The target was a bacterial PTS EIIA type-2 domain-containing protein.

Target sequence: MYDILKKTGISTKTKAKNKKQLLQHIANMASEHVGVPTMNIAKSLQQREFLGPTGIGNGVAIPHIKLRKLDKIHGFFLSLEQPIDFESADKQPVDLIFTILAPEINDGTDHLKALAMVSRFFSDKDIRSKLRSSENVESLFAILTSNEDSKAA

Starting minibinder sequence: SEEKREEKLEIFEELLEEFVDDPGAFSFIAVEIALEFVENGDDPDDFLRIIRKFLDRIREVILNSEGFIAELASILGFDDAEELRRFLEED

Computed backbone of the complex, before any changes:
């Protein structure tokens, strides 16, 4: 994940009361990184979530959209101070959120490979435990990029 | 192109195989593959053929999930979840 994630795309102990507030928080952060208006990102995230929840279980969600103006995939990580209901199939509230913004012009394999990579990363319970016990951006970034650097994944 | 199509289908099958023991991730990835098929104008029969390879391993969890089957039916253009469920069970 080191090629899609920047330290400035990480937020820890994020306060959000519900899914709508979380998606707005993501949109605010992403807008500064990709130069797309916040409202456009927020609307697109809400529309994708309306098709079906992006929670994958174990307190993890992967909101994701395609944006026309992008030339590469961008990742953002948020940990929540308080878990929120995300309508996940396992009914666990979500506190670990990794968002993917992808270009529209790919044939879909890069986008799906990125979603699979994030899903694989968060399927490891030791990784989730480390992320939940971390309290600063520097340590979160180190955890989120460690397997990419070592090719351990 | 036919060669590129087959390579893409192999990639999708490999992605699903990775998550076959994780119903949440499997369902998440399967939905995203279906969306990619529709967005690109691909033949939905190719997607359904891939999913059928996994049915015996996911039948008890996936086919009893009204939300997942309903979501796929909507994406793929089936009239309802029951139509898709019958199609998948009659392979």

All structures, and the effect of every replacement, were inferred from computational predictions rather than measured.

## Mutant 1

With Phe28Val/Glu71Gln, the binder was predicted to bind the target better. Phe28, in binder helix 2, had reached target Thr54, Ile56, Ile62, His64 and Leu115, whereas valine kept only Thr54 and Ile56. Binder Ala25 gained contact with target Ile56, and Glu32 with target His111, suggesting that the smaller side chain let the helix settle. Gln71, in helix 4, rested against target Gly52 and may also have contributed. This mutant became the parent.

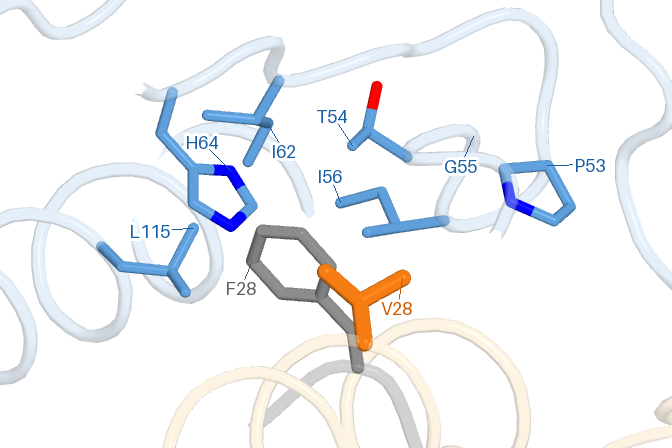
Phe28Val beside target Thr54, Ile56, His64 and Leu115, with the old side chain gray, the new one orange and target residues blue. Throughout, dashed lines are the polar contacts of just the one model drawn; the description keeps to bonds found in a majority of the models.

## Mutant 2

For Glu18Arg/Phe19Leu/Val31Ala/Glu39Asp, the modelled result was a large loss of binding relative to the parent. In binder helix 1, Glu18 had formed a salt bridge with target Arg120, and arginine put a like charge there instead. Leu19 lacked the phenylalanine's contacts with target Ala116 and Ser119, and the shorter Asp39 no longer reached target Lys66. Charge repulsion and reduced packing were both plausible causes.

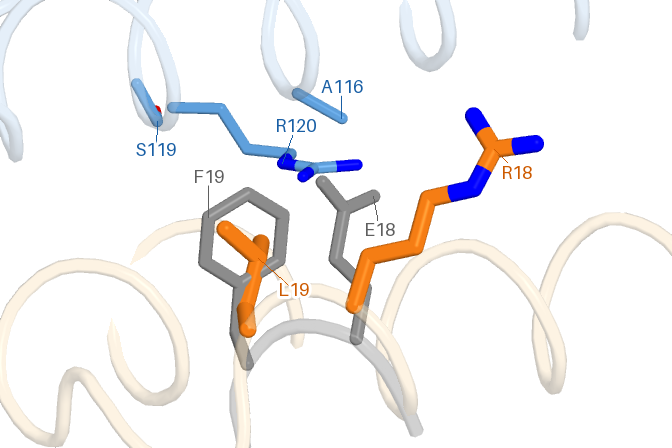
Phe19Leu and Glu18Arg with target Ala116, Ser119 and Arg120.

## Mutant 3

Carrying Phe12Val/Glu18Tyr/Ala25Thr/Glu32Leu, the binder was expected to bind less readily. Phe12 had covered target Thr109 and Leu112, but valine only grazed Leu112. Tyr18 exchanged the salt bridge to target Arg120 for packing and a hydrogen bond to target Ser123, while Leu32 gave up the polar bonds to target Arg48, His64 and His111. Thr25 hydrogen-bonded to the backbone of target Ile56, but the binder shifted, obscuring individual effects.

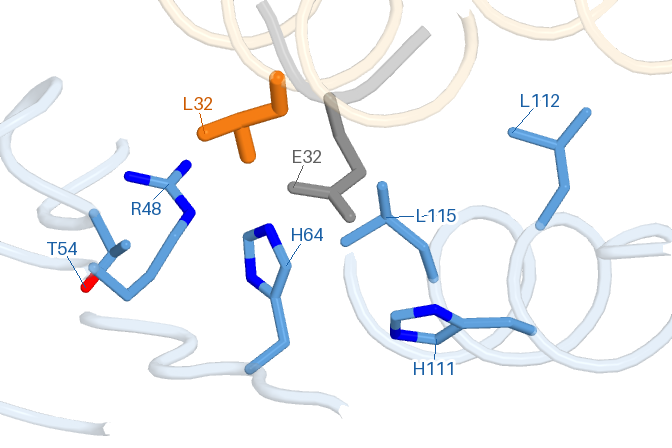
Glu32Leu with target Arg48, His64, His111 and Leu115.

## Mutant 4

When Gly24Asn/Glu32Leu was introduced, predicted binding was weaker. Asn24 added contact with target Ile56. Leu32 retained the glutamate's packing against target His64, His111, Leu112 and Leu115, but could form neither its hydrogen bonds nor its salt bridge to target Arg48. A bulky, nonpolar group may have suited this partly polar site poorly.

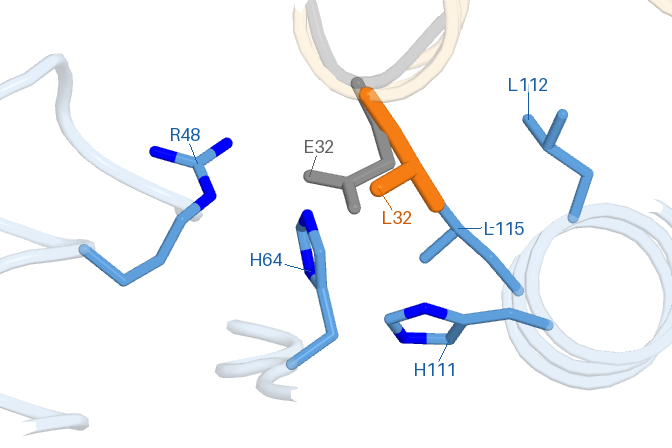
Glu32Leu among target Arg48, His64, His111, Leu112 and Leu115.

## Mutant 5

The computed outcome for Glu18Asp/Val28Leu/Asn64Trp/Ser65Trp was a loss against the parent. Asp18 kept the negative charge but, being one methylene shorter, no longer bridged to target Arg120. Leu28 regained target His64 and Leu115, while the contacts that binder Ala25 and Glu32 had gained in mutant 1 were partly undone, consistent with bulk at position 28 displacing its neighbors. Binder Trp64 reached target Ala89 and Asp90, and Trp65 made no lasting contact.

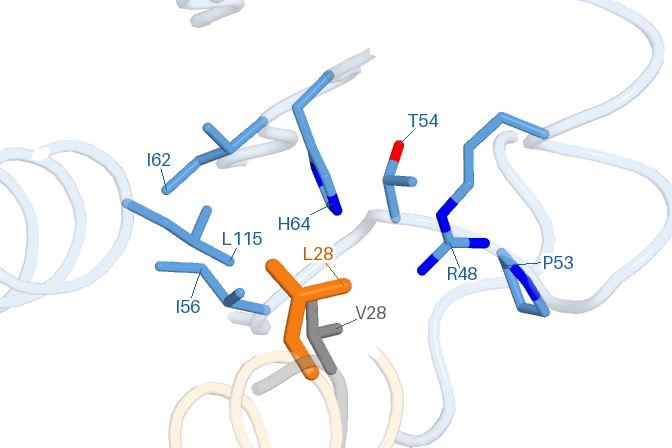
Val28Leu with target Thr54, Ile56, His64 and Leu115.

## Mutant 6

With Asp22Asn/Ile29Phe/Glu32Asp/Asn40Ser, the binder was predicted to bind about as before. Asp32 still engaged target Arg48 and His64, though not His111, and Phe29 lay on target Leu115 and Ala116 as isoleucine had. Asn22 added a hydrogen bond to the backbone of target Ile56, while a few nonpolar contacts elsewhere disappeared. Positions 29 and 32 appeared to tolerate changes that preserved their chemistry. The parent was retained.

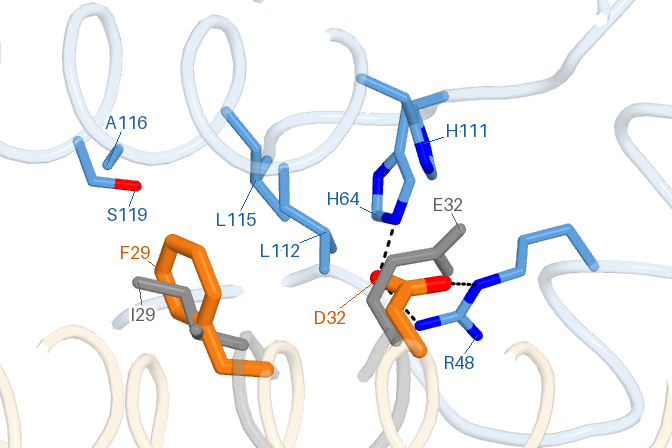
Glu32Asp and Ile29Phe with target Arg48, His64, Leu115 and Ala116.

## Mutant 7

On introducing Glu18Val/Ala25Gln, the binder was predicted to bind far worse. Val18, short and uncharged, scarcely reached target Arg120. Gln25 kept the contact with target Ile56 and added Ser119, but placed a polar amide beside a hydrophobic side chain. The missing salt bridge was a likely cause, although the replacements were not tested separately.

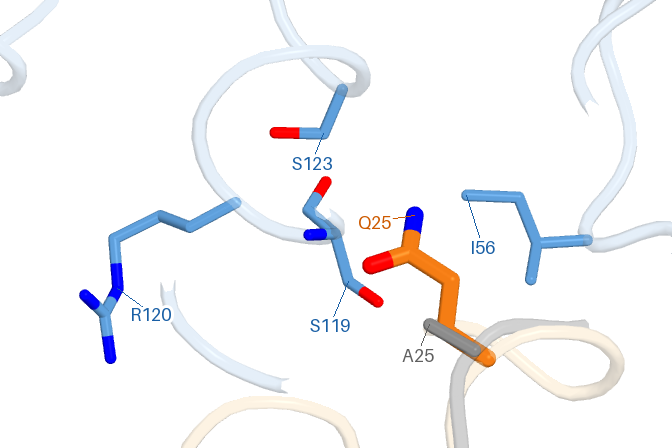
Ala25Gln with target Ile56, Ser119, Arg120 and Ser123.

## Mutant 8

Ile11Val/Ala25Gly/Glu36Lys/Glu39Val gave a large predicted loss, and no reliable binding arrangement emerged. In the parent, binder Glu36 and Glu39 had both paired with target Lys66, and Glu36 had also hydrogen-bonded to target His111. Removing both acids and adding a positive charge probably disfavored this patch. Glycine at position 25 could also have destabilized helix 2.

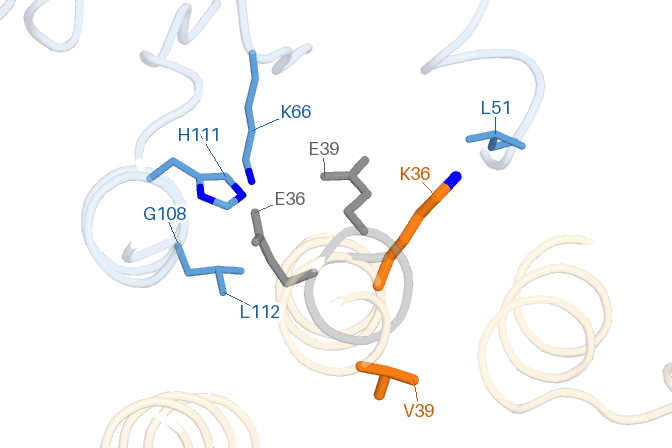
Glu36Lys and Glu39Val, laid onto the parent's pose, with target Lys66, Gly108, His111 and Leu112.

## Mutant 9

Bearing Glu32Arg/Glu36Gln, the binder was expected to bind much less readily, and its position on the target was again uncertain. The two glutamates, one helical turn apart, had paired with target Arg48 and Lys66, respectively. Arginine would bring a large cation toward Arg48, and glutamine would remove the charge facing Lys66, but no dependable contacts were available to test this explanation.

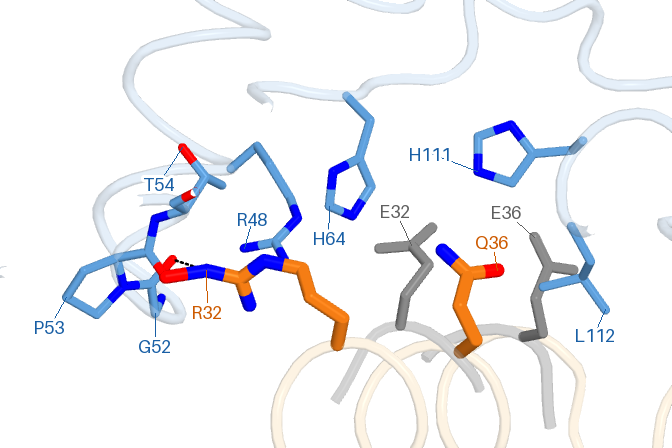
Glu32Arg and Glu36Gln with target Arg48, His64, His111 and Leu112.

## Mutant 10

With Glu18Asn/Val28Ala/Glu36Ser/Gln71Glu in place, predicted binding was much worse. Asn18 had only a backbone hydrogen bond to target Arg120, and Ser36 lost the glutamate's hold on target Lys66, His111 and Leu112. Ala28 was apparently too small to pack against target Thr54 and Ile56, and Glu71 only brushed the target around Gly52. With four sites weakened together, the loss could not be apportioned.

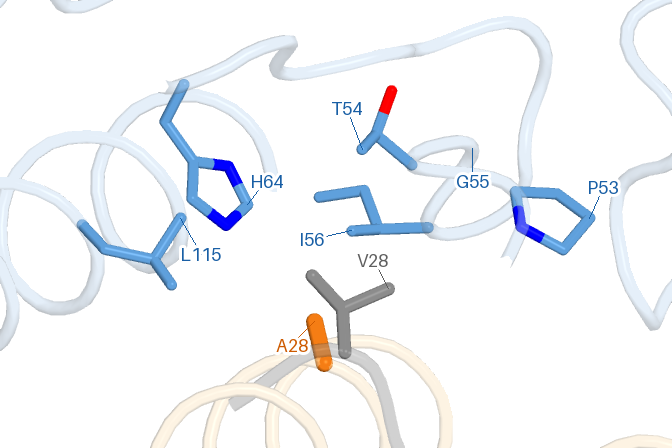
Val28Ala with target Thr54, Ile56, His64 and Leu115.

## Mutant 11

For Glu18Lys/Val28Ala, modelled binding fell far below that of the parent. Lys18 turned the salt bridge with target Arg120 into a pairing of like charges. Ala28 again made only marginal contact, and binder Glu32 lost target His111. Repulsion and an underfilled site could thus account for a large loss even with binder Glu36 and Gln71 intact.

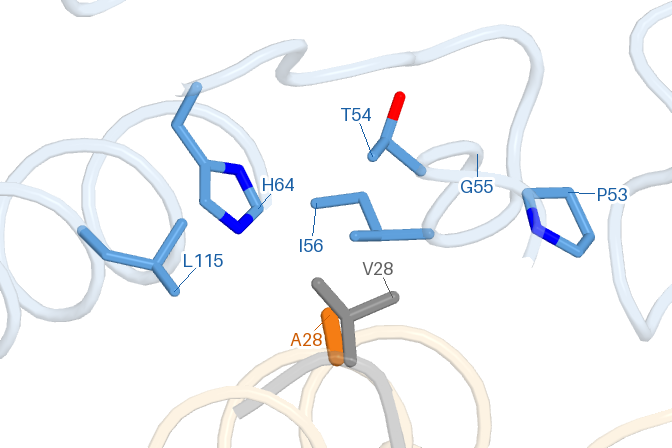
Val28Ala beside target Thr54, Gly55, Ile56 and Leu115.

## Mutant 12

After Ile11Leu/Leu15Gln/Leu35Ile/Gln71Met, the binder was predicted to bind less readily. Leu11 kept target Thr109 and Lys113, Ile35 kept target Arg48 and Leu51, and Met71 extended its packing to target Leu51 and Pro53. Gln15 hydrogen-bonded to the backbone of target Leu112 and reached Ala116, though binder Ile29 lost Ala116. The contacts did not readily explain the decline; burying an amide in place of leucine may have been costly.

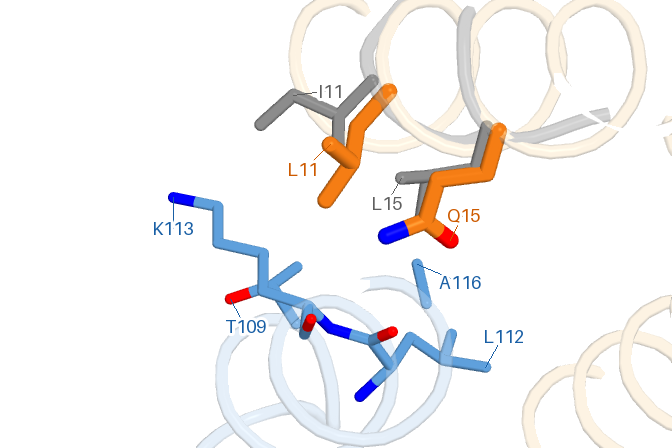
Leu15Gln and Ile11Leu with target Thr109, Leu112, Lys113 and Ala116.

## Mutant 13

When Phe12Asn/Gly24Ile was made, the binder was expected to bind worse. Ile24 gained packing against target Ile56, Ala89 and Asp90. Asn12, however, lost target Thr109 and only grazed Leu112, and nearby binder Lys8 and Ile11 lost contacts with target Thr109 and Lys113, respectively. Together with mutant 3, this suggested that a large hydrophobic residue at position 12 helped seat helix 1.

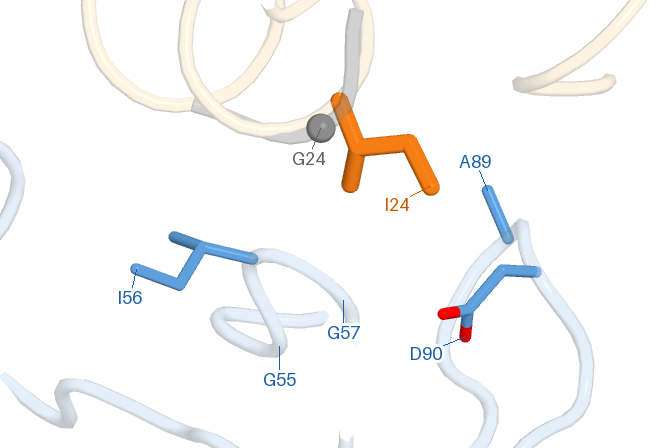
Gly24Ile with target Gly55, Ile56, Ala89 and Asp90.

## Mutant 14

The predicted result for Lys8Ser/Ala25Leu/Val31Ile/Glu32Ala was approximate parity with the parent, which was retained. Ala32 gave up all the glutamate's polar bonds, and Ser8 largely withdrew from target Thr109. Leu25 spanned target Ile56 and Ser119, which may have compensated, while Ile31 remained peripheral. Glu32 was therefore dispensable in this combination, hinting that bulk had contributed to the losses seen with Leu32.

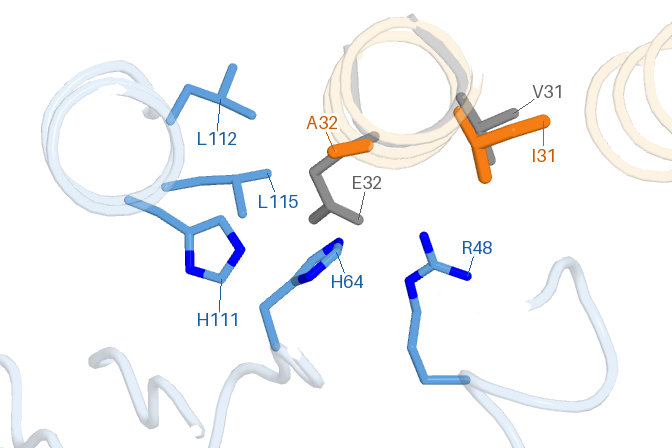
Glu32Ala and Val31Ile with target Arg48, His64, His111 and Leu115.

## Mutant 15

With Glu18Gln/Val28Asp, the binder was predicted to bind far less readily. Gln18, similar to glutamate in size but neutral, made little contact with target Arg120. Asp28 formed a salt bridge with target Arg48, but left target Thr54 and put a carboxylate against hydrophobic Ile56. The new ion pair apparently did not offset these changes.

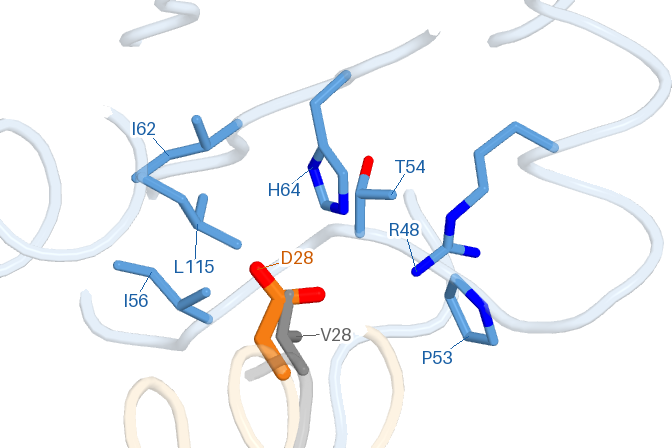
Val28Asp with target Arg48, Thr54, Ile56 and His64.

## Mutant 16

On introducing Ala25Ile/Ile29Met/Glu32Ser/Glu39Arg, the binder was predicted to bind better. Ile25 packed against target Ile56 and Ser119, as leucine had, and Met29 preserved contact with target Leu115 and Ala116. Ser32 hydrogen-bonded to target Arg48 and His64 with little bulk, and binder Lys8 gained a salt bridge to target Asp107. The gain came despite like charges meeting at two places, binder Arg39 with target Lys66 and binder Asp42 with target Asp107. A better fit of helix 2 was plausible, but no replacement was isolated. This mutant was carried forward.

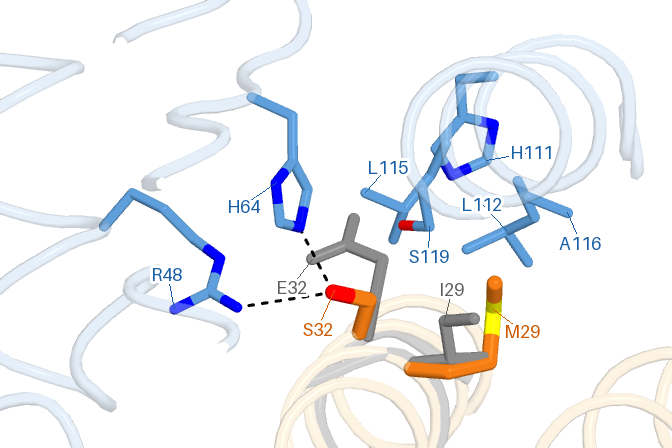
Glu32Ser and Ile29Met with target Arg48, His64, Leu115 and Ala116.

## Final design and target preferences

Mutant 16 was the best design overall, combining Phe28Val/Glu71Gln with Ala25Ile/Ile29Met/Glu32Ser/Glu39Arg. Its interface was modelled with confidence, and its predicted binding was far better than that of the starting design.

Final sequence: SEEKREEKLEIFEELLEEFVDDPGIFSVMAVSIALEFVRNGDDPDDFLRIIRKFLDRIREVILNSEGFIAQLASILGFDDAEELRRFLEED

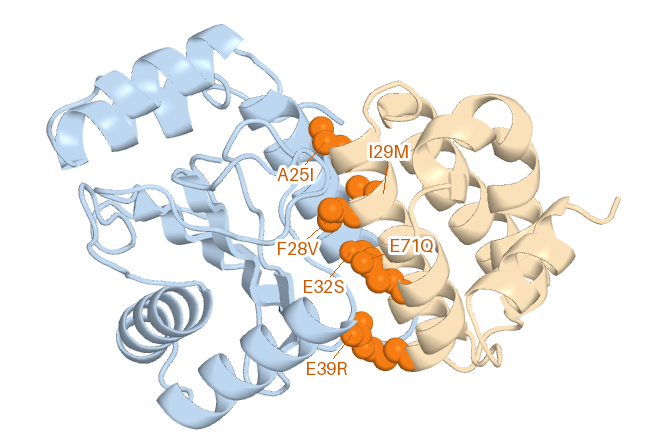
The final complex, with the target pale blue, the binder pale orange and side chains that differ from the start shown as orange spheres.

Although replacements were always tested in combination, the predictions favored a hydrophobic face flanked by two glutamates. Binder Glu18 paired with target Arg120, and Glu36 with target Lys66 and His111; every mutant that replaced either fared worse. Between them, binder Ile11, Phe12, Leu15, Phe19, Met29 and Ile33 covered the target helix from Thr109 to Arg120.

Near target Thr54 and Ile56, the predictions favored valine at binder position 28 and a larger aliphatic residue at 25. At position 32, facing target Arg48 and His64, a small hydrogen-bonding side chain was sufficient, and the acid at 39 was dispensable.

The predictions argued against shortening, neutralizing or reversing the charge at binder positions 18 and 36, and against small or polar residues at 12. They also disfavored alanine, aspartate or bulky residues at 28, and leucine or arginine at 32.